The target was a DUF6998 domain-containing protein from Alphaproteobacteria. Its binding site was mainly helical, with a short strand along one edge, and mixed acidic side chains with aromatic and aliphatic patches. The binder was a nanobody.

Target sequence: MGPDDAFWEDGEWVSWDEIHQQIQYKEWRAKWPNADLSLVPVFEDLISVAEDYFLATGRHLQVYGDIGELYAAITYGIRLHKNFAQGSDGRLGNDHIEVKTIAPMNTKDQTSVKLSGHFNKLLVVNISEEFEISSRMIDRASLPKTSGNILKIRWDDLA

Starting nanobody: AVQLQASGGGFVQPGGSLRLSCAASGFRFSTNAMGWFRQAPGKEREFVSAIIRTLSFTPYADSVKGRFTISRDNSKNTVYLQMNSLRAEDTATYYCAARRSLYSTRGSEYYWGQGTQVTVSS

Backbone model:
């Protein structure tokens, strides 16, 4: 281990990767106490592959929904359902969470949610054109009333 | 080739402020982490702060929290370290670094800039 690539912590040499992970996990856990840290490497690999694919080909992999669900797990700690038979994407305590992702190519910054689903909270995950990710959690009771089964959600309308 | 150009160091009195800049060329800041490390004479290089772009997340070492602020400008290729309330123990060579995480099976690529000297003395 070269000294230019490492630093001393707790009586041991650590690499840049270990420094990044240790500091990232400590600070991330402070911000997101319920985060599933075991999914952070999966999230990082998948979003990196998606961006590299776009940079290499000009095309988007159809994985942004999965990236958004991983983000839900590594932030709020939403427990993702192993299949989609439950009418929502996951649970947080007694809440049933629907996760909708606005993909980088979505120039209107909007998504749609089916009101027939069994959920009481909606997590909207926005992945920007620069692959920067953010989210907003909305109580279903706060959603606008509509005459149809489908509600269109614009990122800028969420506070 | 990937290059990191650090600047903004200098001599400052305790309690003063400095702003370091790191201009990057030859790669994008997509999923990269960029950050600052420092090394004082006779000591090992230590982490100061980083930006993890995709997560909009800026971890800080405990020794600098509340005094230092890392930021990225809209040009996407420059990060800054605003250093306030400087102390003698902040005296060090400050290095800009970037990490590109390619895949878990491929490891990470690391890039280091030349250091810029920060000296905090009466």
């Amino acid at each position: 281990m070269g000294p230019d690539d490492a630093f001393w912590e707790d009586g041991e040499w650590v690499s840049w990767d270990e420094i990044h992970q240790q500091i990232q996990y400590k600070e991330w856990r402070a911000k997101w106490p319920n985060a599933d840290l075991s999914l952070v490497p999966v999230f990082e690999d998948l979003i990196s592959v998606a961006e590299d694919y776009f940079l290499a080909t000009g095309r988007h992999l159809q994985v942004y929904g999965d990236i958004g669900e991983l983000y839900a797990a590594i932030t709020y700690g939403i427990r993702l359902h192993k299949n989609f038979a439950q009418g929502s994407d996951g649970r947080l305590g007694n809440d049933h969470i629907e996760v909708k992702t606005i993909a980088p190519m979505n120039t209107k910054d909007q998504t749609s949610v089916k009101l027939s689903g069994h959920f009481n909270k909606l997590l909207v995950v926005n992945i920007s054109e620069e692959f920067e990710i953010s989210s907003r959690m909305i109580d279903r009771a706060s959603l606008p009333k509509t005459s149809g089964n489908i509600l269109k959600i614009r990122w800028d309308d969420l506070a | 080739a990937v290059q990191l150009q650090a600047s903004g160091g200098g001599f400052v009195q305790p309690g003063g402020s400095l702003r370091l800049s790191c201009a990057a060329s030859g790669f994008r800041f997509s999923t990269n982490a960029m950050g600052w490390f420092r090394q004082a004479p006779g000591k090992e290089r230590e982490f100061v702060s980083a930006i993890i772009r995709t997560l909009s997340f800026t971890p800080y070492a405990d020794s600098v929290k509340g005094r230092f602020t890392i930021s990225r400008d809209n040009s996407k290729n420059t990060v800054y370290l605003q250093m306030n309330s400087l102390r003698a123990e902040d005296t060090a060579t400050y290095y800009c670094a970037a990490r590109r995480s390619l895949y878990s099976t491929r490891g990470s690529e690391y890039y280091w800039g030349q250091g810029t000297q920060v000296t905090v003395s009466s």

All structures and binding outcomes here were computed, and none was measured. Each candidate was built on and compared with the best variant so far, called the working design. Residues are numbered sequentially along each chain, without an antibody numbering scheme.

## Candidate 1

Arg28Thr + Tyr103Phe was predicted to be beneficial and became the working design. In CDR1, Thr28 gave up the arginine's contact with target Leu55. In CDR3, Tyr103 had rested on target Val49, whereas Phe103 lay against Gln24, Val40 and Glu44. Binder residues 102 to 104 all gained backbone hydrogen bonds to target Glu44. This reseating of the loop may explain the gain, although neither mutation was tested alone.

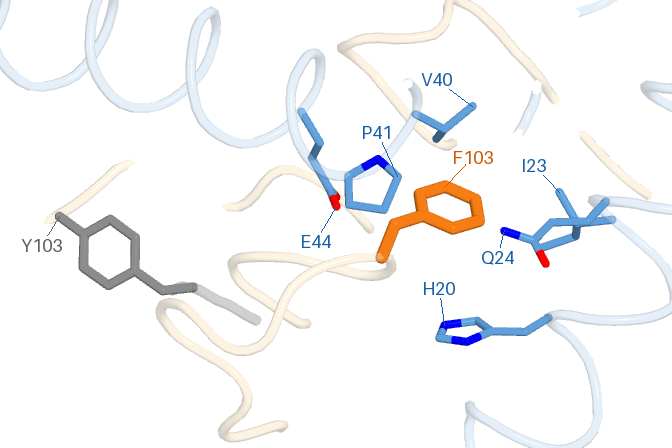
Tyr103Phe near target Gln24, Val40 and Glu44, with the old binder laid onto the new pose, the old side chain gray, the new one orange and target residues blue. In every panel, a dashed line is a polar contact in that particular model; the text counts only contacts that most of the models share.

## Candidate 2

Ser101Asn + Tyr110Arg was expected to help greatly, and both mutations were carried forward. Asn101 kept the serine's contact with target Glu44 and added a hydrogen bond to Ser48. Position 110 exchanged packing on target Trp16 for a salt bridge with Asp17. An amide able to reach a hydroxyl and a positive charge beside a carboxylate both plausibly suited this polar surface.

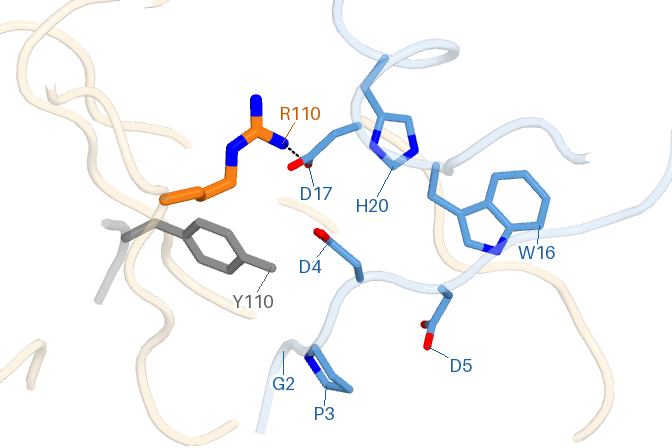
Tyr110Arg beside target Trp16, Asp17 and His20.

## Candidate 3

Pro59Thr + Leu102Lys was predicted to be strongly deleterious. Pro59 had only grazed target Glu27, while the Leu102 backbone had bonded to target Glu44. The variant could not be placed reliably on the target, so no new contacts were available to explain the loss.

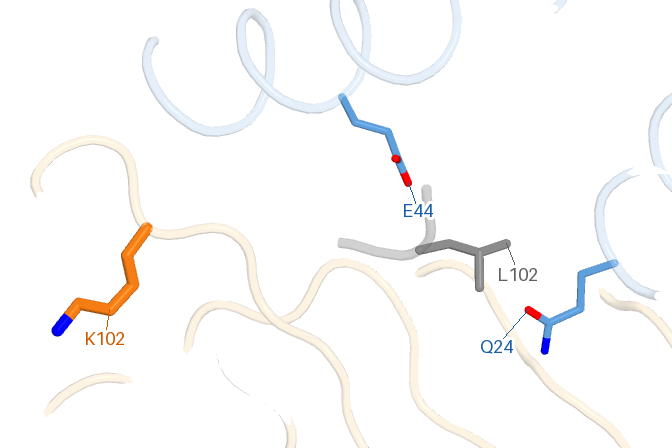
Leu102Lys near target Gln24 and Glu44, with the variant laid onto the earlier design's pose.

## Candidate 4

Thr54Ser + Phe103Leu was expected to hurt considerably. Ser54 still touched target Ile47 and gained a main-chain hydrogen bond with Ile133. Leu103 kept its backbone bond to target Glu44 and touched Gln21, Tyr25 and Val40, but lost the ring's packing on Gln24, Pro41 and Glu44. The smaller leucine probably filled this surface less well.

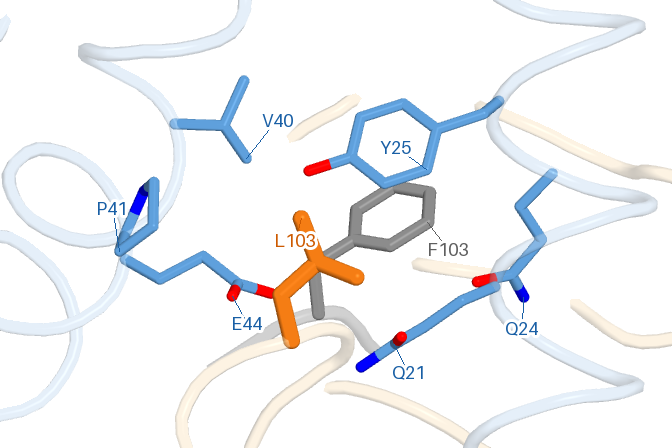
Phe103Leu among target Gln21, Gln24, Tyr25, Val40, Pro41 and Glu44.

## Candidate 5

The prediction for Asn101Gln + Ser104Leu was deleterious. The longer Gln101 stayed against target Glu44 but no longer bonded to Ser48. Ser104 had touched target Pro41 and bonded to Glu44 and Asp45; leucine, which has no hydroxyl, merely brushed His20 and Gln24. The binder shifted, and CDR2 lost contacts with target Ile47 and Ile133.

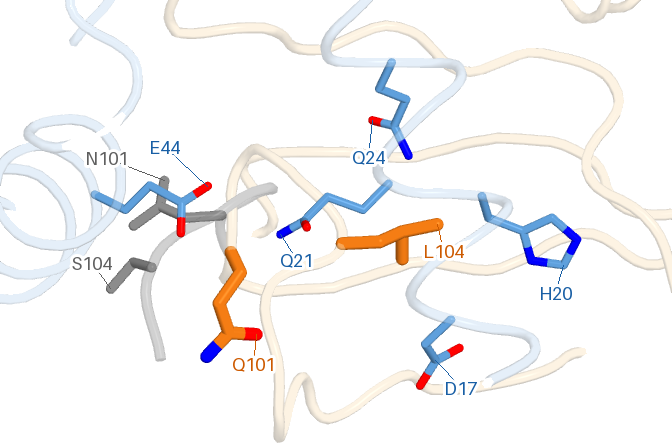
Asn101Gln + Ser104Leu near target His20, Gln24 and Glu44, with the old binder laid onto the new pose.

## Candidate 6

Pro59Leu + Arg100Asp was expected to hurt. In a shifted pose, Leu59 made fuller contact than proline had, reaching target Ile23 and Glu27. Asp100, however, lost the arginine's salt bridge with target Asp52 and most of its contact with Ser48. Reversing a charge beside an acidic helix likely outweighed the added packing.

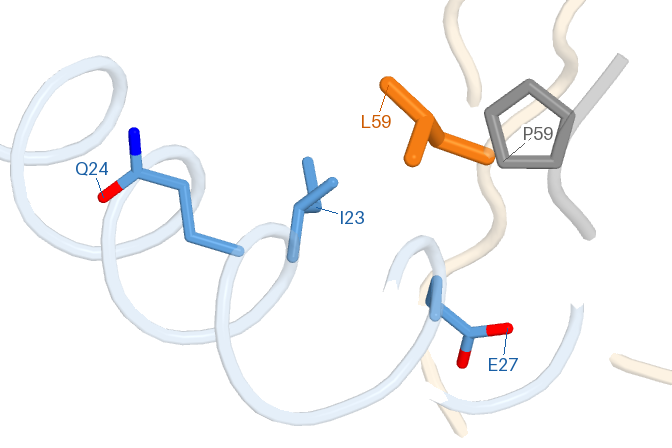
Pro59Leu beside target Ile23, Gln24 and Glu27.

## Candidate 7

Arg53Tyr + Arg106His was predicted to be deleterious. Tyr53 preserved contacts with target Glu130 and Glu132 and added Phe131, but forfeited the salt bridge with Glu51. His106 formed a hydrogen bond to target Asp45, which arginine had scarcely reached, while binder Ser104 left target Pro41. These mixed changes did not clearly explain the result, though removing positive charges near an acidic surface may have contributed.

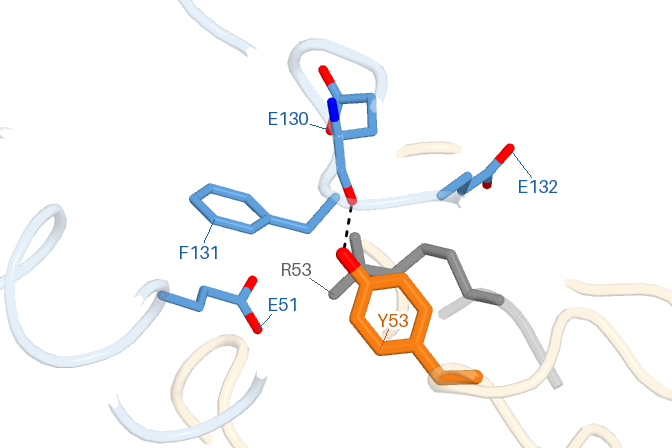
Arg53Tyr beside target Glu51, Glu130, Phe131 and Glu132.

## Candidate 8

Together, Thr54Phe + Arg110Asp were expected to hurt. Phe54 extended the threonine's contact with target Ile47 to Phe43, Ser48 and Glu51. Asp110 lay against target Trp16, but the salt bridge with Asp17 was gone, and binder Phe103 lost target Gln24. As in candidate 6, extra packing apparently failed to compensate for turning an arginine into an acid.

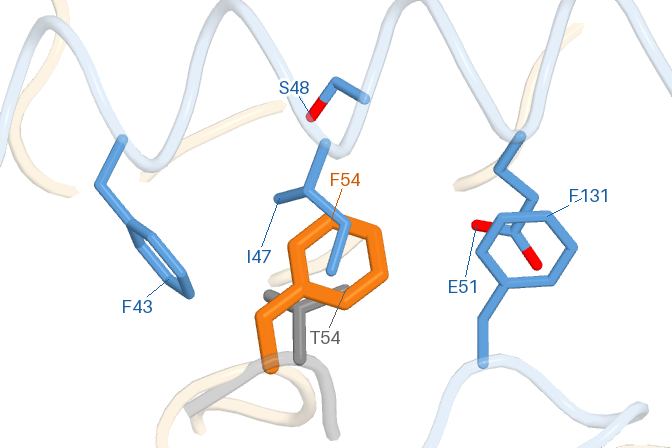
Thr54Phe among target Phe43, Ile47, Ser48 and Glu51.

## Candidate 9

A deleterious effect was predicted for Asn101Ala + Ser104Leu. Ala101 still touched target Glu44 but had no amide to bond with Ser48. Leu104 lost the serine's contacts with target Pro41, Glu44 and Asp45 and only skimmed Gln24. The pose shifted, as it had in candidate 5, suggesting that these small polar side chains helped to seat CDR3.

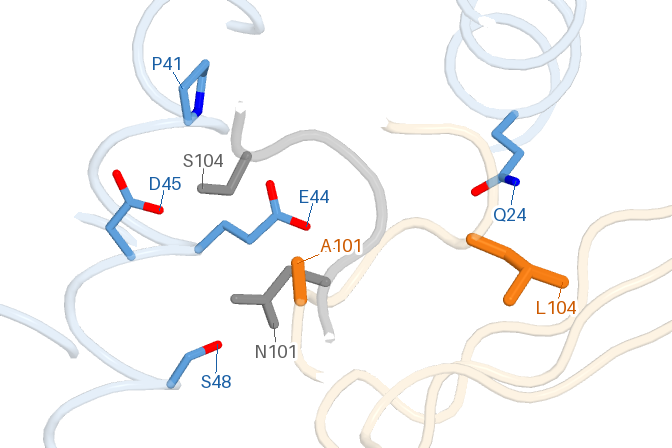
Asn101Ala + Ser104Leu near target Gln24, Pro41, Glu44, Asp45 and Ser48.

## Candidate 10

Arg53Phe + Asn101Arg was predicted to be neutral and was not adopted. Phe53 stayed on target Glu132, trading the arginine's bonds with Glu51 and Glu130 for a main-chain bond with Ile133. Although the pose shifted, Arg101 reproduced the asparagine's packing on target Glu44 and its bond to Ser48. Position 101 thus seemed able to accept another hydrogen-bonding side chain.

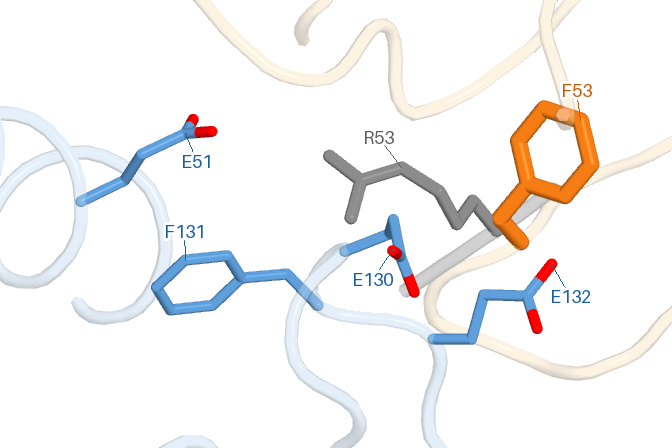
Arg53Phe beside target Glu51, Glu130, Phe131 and Glu132.

## Candidate 11

Ala50Tyr + Phe103Ile was expected to hurt severely. Tyr50 reached target Trp16, where alanine had made no lasting contact. Ile103 abandoned the patch around target Val40 for Val49, and binder residues 101 to 103 lost contacts with target Glu44. The branched aliphatic side chain appeared unable to hold the loop where the ring had held it.

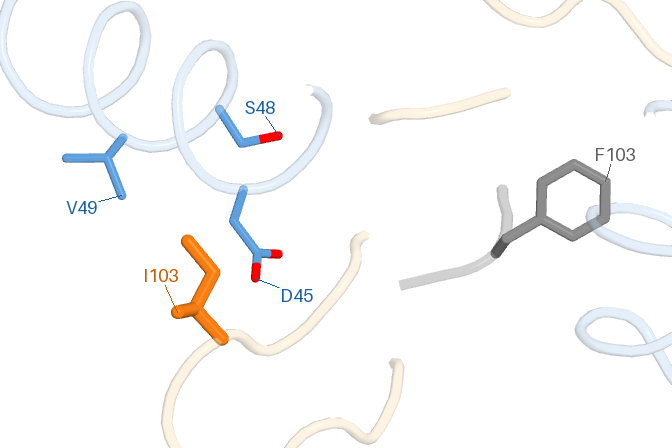
Phe103Ile near target Asp45, Ser48 and Val49, with the old binder laid onto the new pose.

## Candidate 12

Ser56Trp + Asn101His was predicted to be deleterious. His101 maintained the contacts with target Glu44 and Ser48. Trp56 replaced the serine's hydrogen bond to the target Ile133 backbone with packing on Phe43, Tyr71 and Ile133, while binder Thr54 came away from target Ile47. Bulk at position 56 was the likelier cause, though it was not isolated.

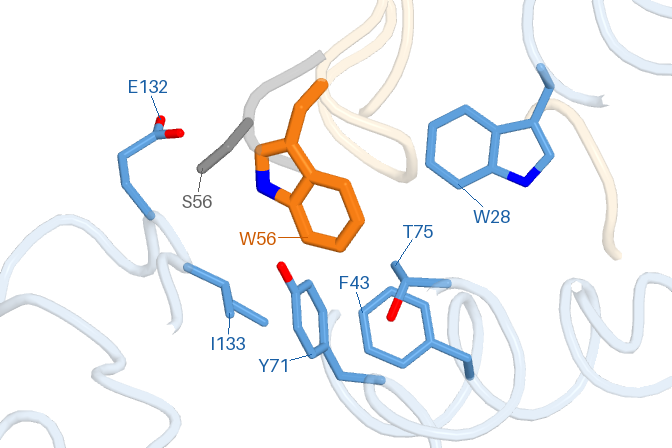
Ser56Trp among target Trp28, Phe43, Tyr71 and Ile133.

## Candidate 13

For Ser56Asp + Phe57Arg, the predicted effect was strongly deleterious. Asp56 lost the bond to the target Ile133 backbone and made only glancing contacts. Phe57 had covered target Glu27 and Trp28, whereas Arg57 retained only Trp28 and formed no salt bridge. This part of CDR2 seemed better served by a hydroxyl and a ring than by charges.

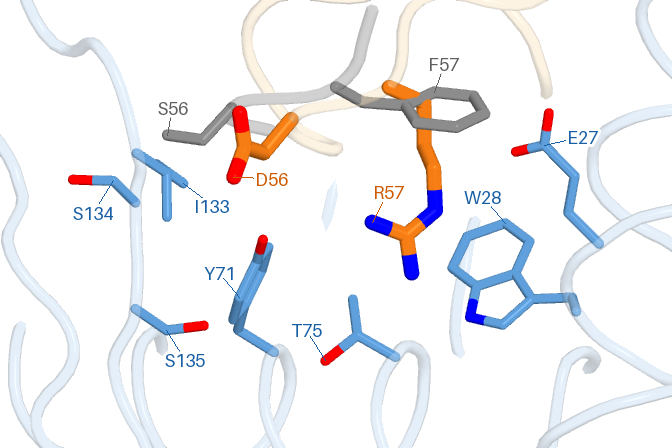
Ser56Asp + Phe57Arg near target Glu27, Trp28, Tyr71 and Ile133.

## Candidate 14

Arg53Leu + Phe103Tyr was expected to help, and it became the working design. Leu53 gave up the bonds with target Glu51 and Glu130, stayed on Glu132 and paired its backbone with Ile133. Tyr103 kept target Gln24, Val40, Pro41 and the backbone bond to Glu44, exchanging packing on Tyr25 and Glu44 for His20 and Ile23. The same tyrosine had lain on target Val49 in the starting design, so its value probably depended on the surrounding loop.

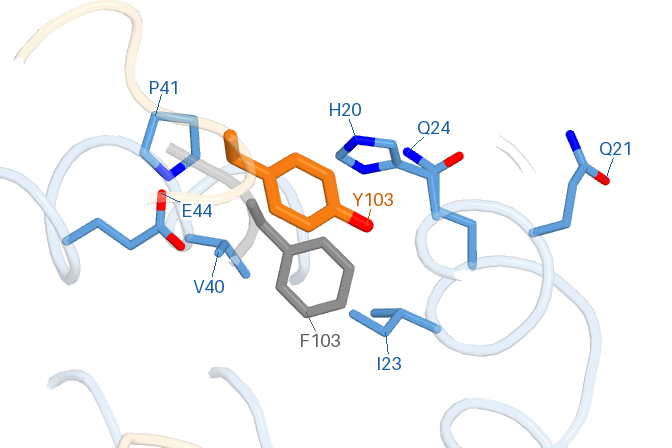
Phe103Tyr among target His20, Ile23, Gln24, Val40, Pro41 and Glu44.

## Candidate 15

Pro59Lys + Ser104Tyr was predicted to be highly deleterious. In the working design, Pro59 rested on target Gln22, and Ser104 bonded to target Glu44 and Asp45. No dependable pose emerged for the variant, so disruption of these contacts remained only a possible explanation.

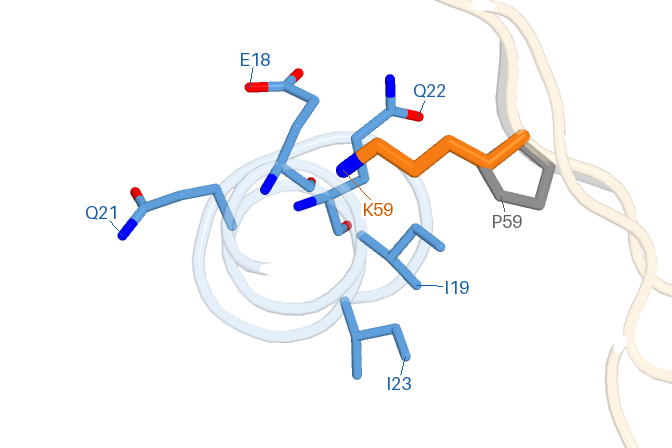
Pro59Lys near target Ile19, Gln22 and Ile23, with the variant laid onto the earlier design's pose.

## Candidate 16

Thr28Ile + Asn101Thr was expected to hurt. Position 28 remained peripheral, grazing target Glu51 instead of Leu55. Thr101 stayed on target Glu44 but lost the bond to Ser48, and binder Tyr103 lost target Ile23. The shorter threonine may have been unable to reach the asparagine's hydrogen-bonding partner.

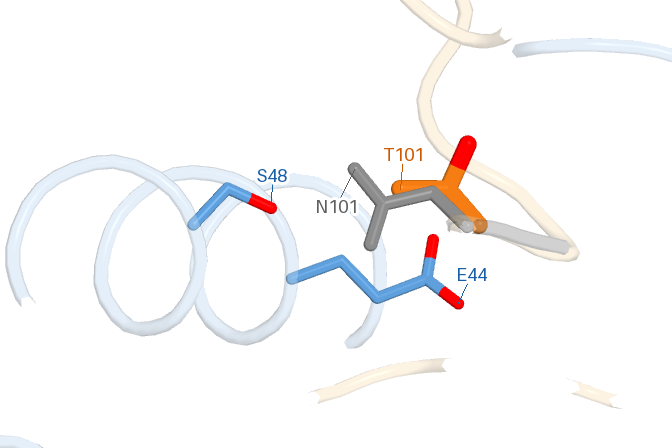
Asn101Thr beside target Glu44 and Ser48.

## Candidate 17

A large deleterious effect was predicted for Thr28Asn + Phe57Thr. Asn28 gained a hydrogen bond to target Asp52. Phe57, however, had spanned target Gln22, Ile23, Glu27 and Trp28, and threonine reached only Trp28. The binder shifted, breaking backbone bonds from its Leu53 and Tyr60 to target Ile133 and Gln22, respectively. The ring had probably braced much of CDR2.

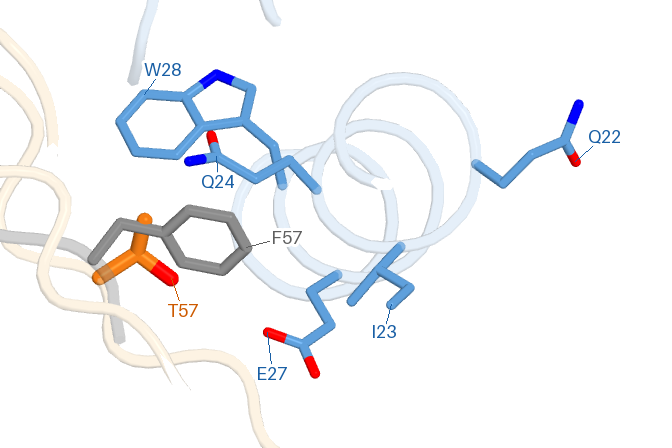
Phe57Thr beside target Gln22, Ile23, Glu27 and Trp28.

## Candidate 18

Arg100Gly + Leu102Ser was expected to hurt greatly. Arg100 had bonded to the target Ser48 backbone and formed salt bridges with Glu51 and Asp52; glycine kept none of this. Leu102 had lain on target Trp16 with backbone bonds to His20 and Glu44, whereas Ser102 bonded to target Asp45. The binder adopted a different pose, plausibly because it had lost both a charged and a hydrophobic anchor.

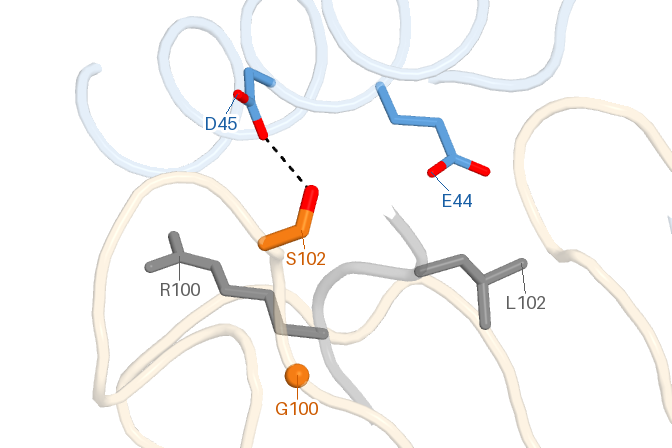
Arg100Gly + Leu102Ser near target Glu44 and Asp45, with the old binder laid onto the new pose.

## The resulting design

Candidate 14 was the best overall and was predicted to be far better than the start. It carried Arg28Thr + Arg53Leu + Ser101Asn + Tyr110Arg, with position 103 returned to tyrosine.

Final nanobody: AVQLQASGGGFVQPGGSLRLSCAASGFTFSTNAMGWFRQAPGKEREFVSAIILTLSFTPYADSVKGRFTISRDNSKNTVYLQMNSLRAEDTATYYCAARRNLYSTRGSERYWGQGTQVTVSS

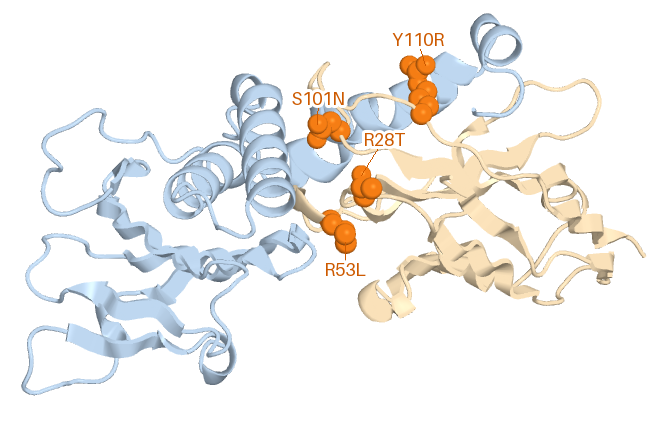
The whole final complex, with the target pale blue, the binder pale orange and side chains that differ from the start as orange spheres.

Because mutations came in pairs, the preferences at single positions were inferred. In CDR3, the predictions favored Arg100 against target Glu51 and Asp52, a residue such as Asn101 that bonded to target Ser48, and Leu102 on target Trp16. They also favored an aromatic ring at 103 near target Val40 and a small Ser104 bonded to target Asp45, with the loop's backbone engaging Glu44. Arg110 was retained, although it ended on target Trp16 without its earlier salt bridge.

In CDR2, the favored arrangement had Leu53 and a small Ser56 bonded to the target Ile133 backbone, Thr54 on target Ile47, Phe57 spread over target Ile23 and Trp28, and proline at 59. The predictions disfavored acids at binder positions 56, 100 and 110, loss of the rings at 57 and 103, and bulk at 54, 56 or 104. New packing generally did not pay when it came with the loss of an established anchor.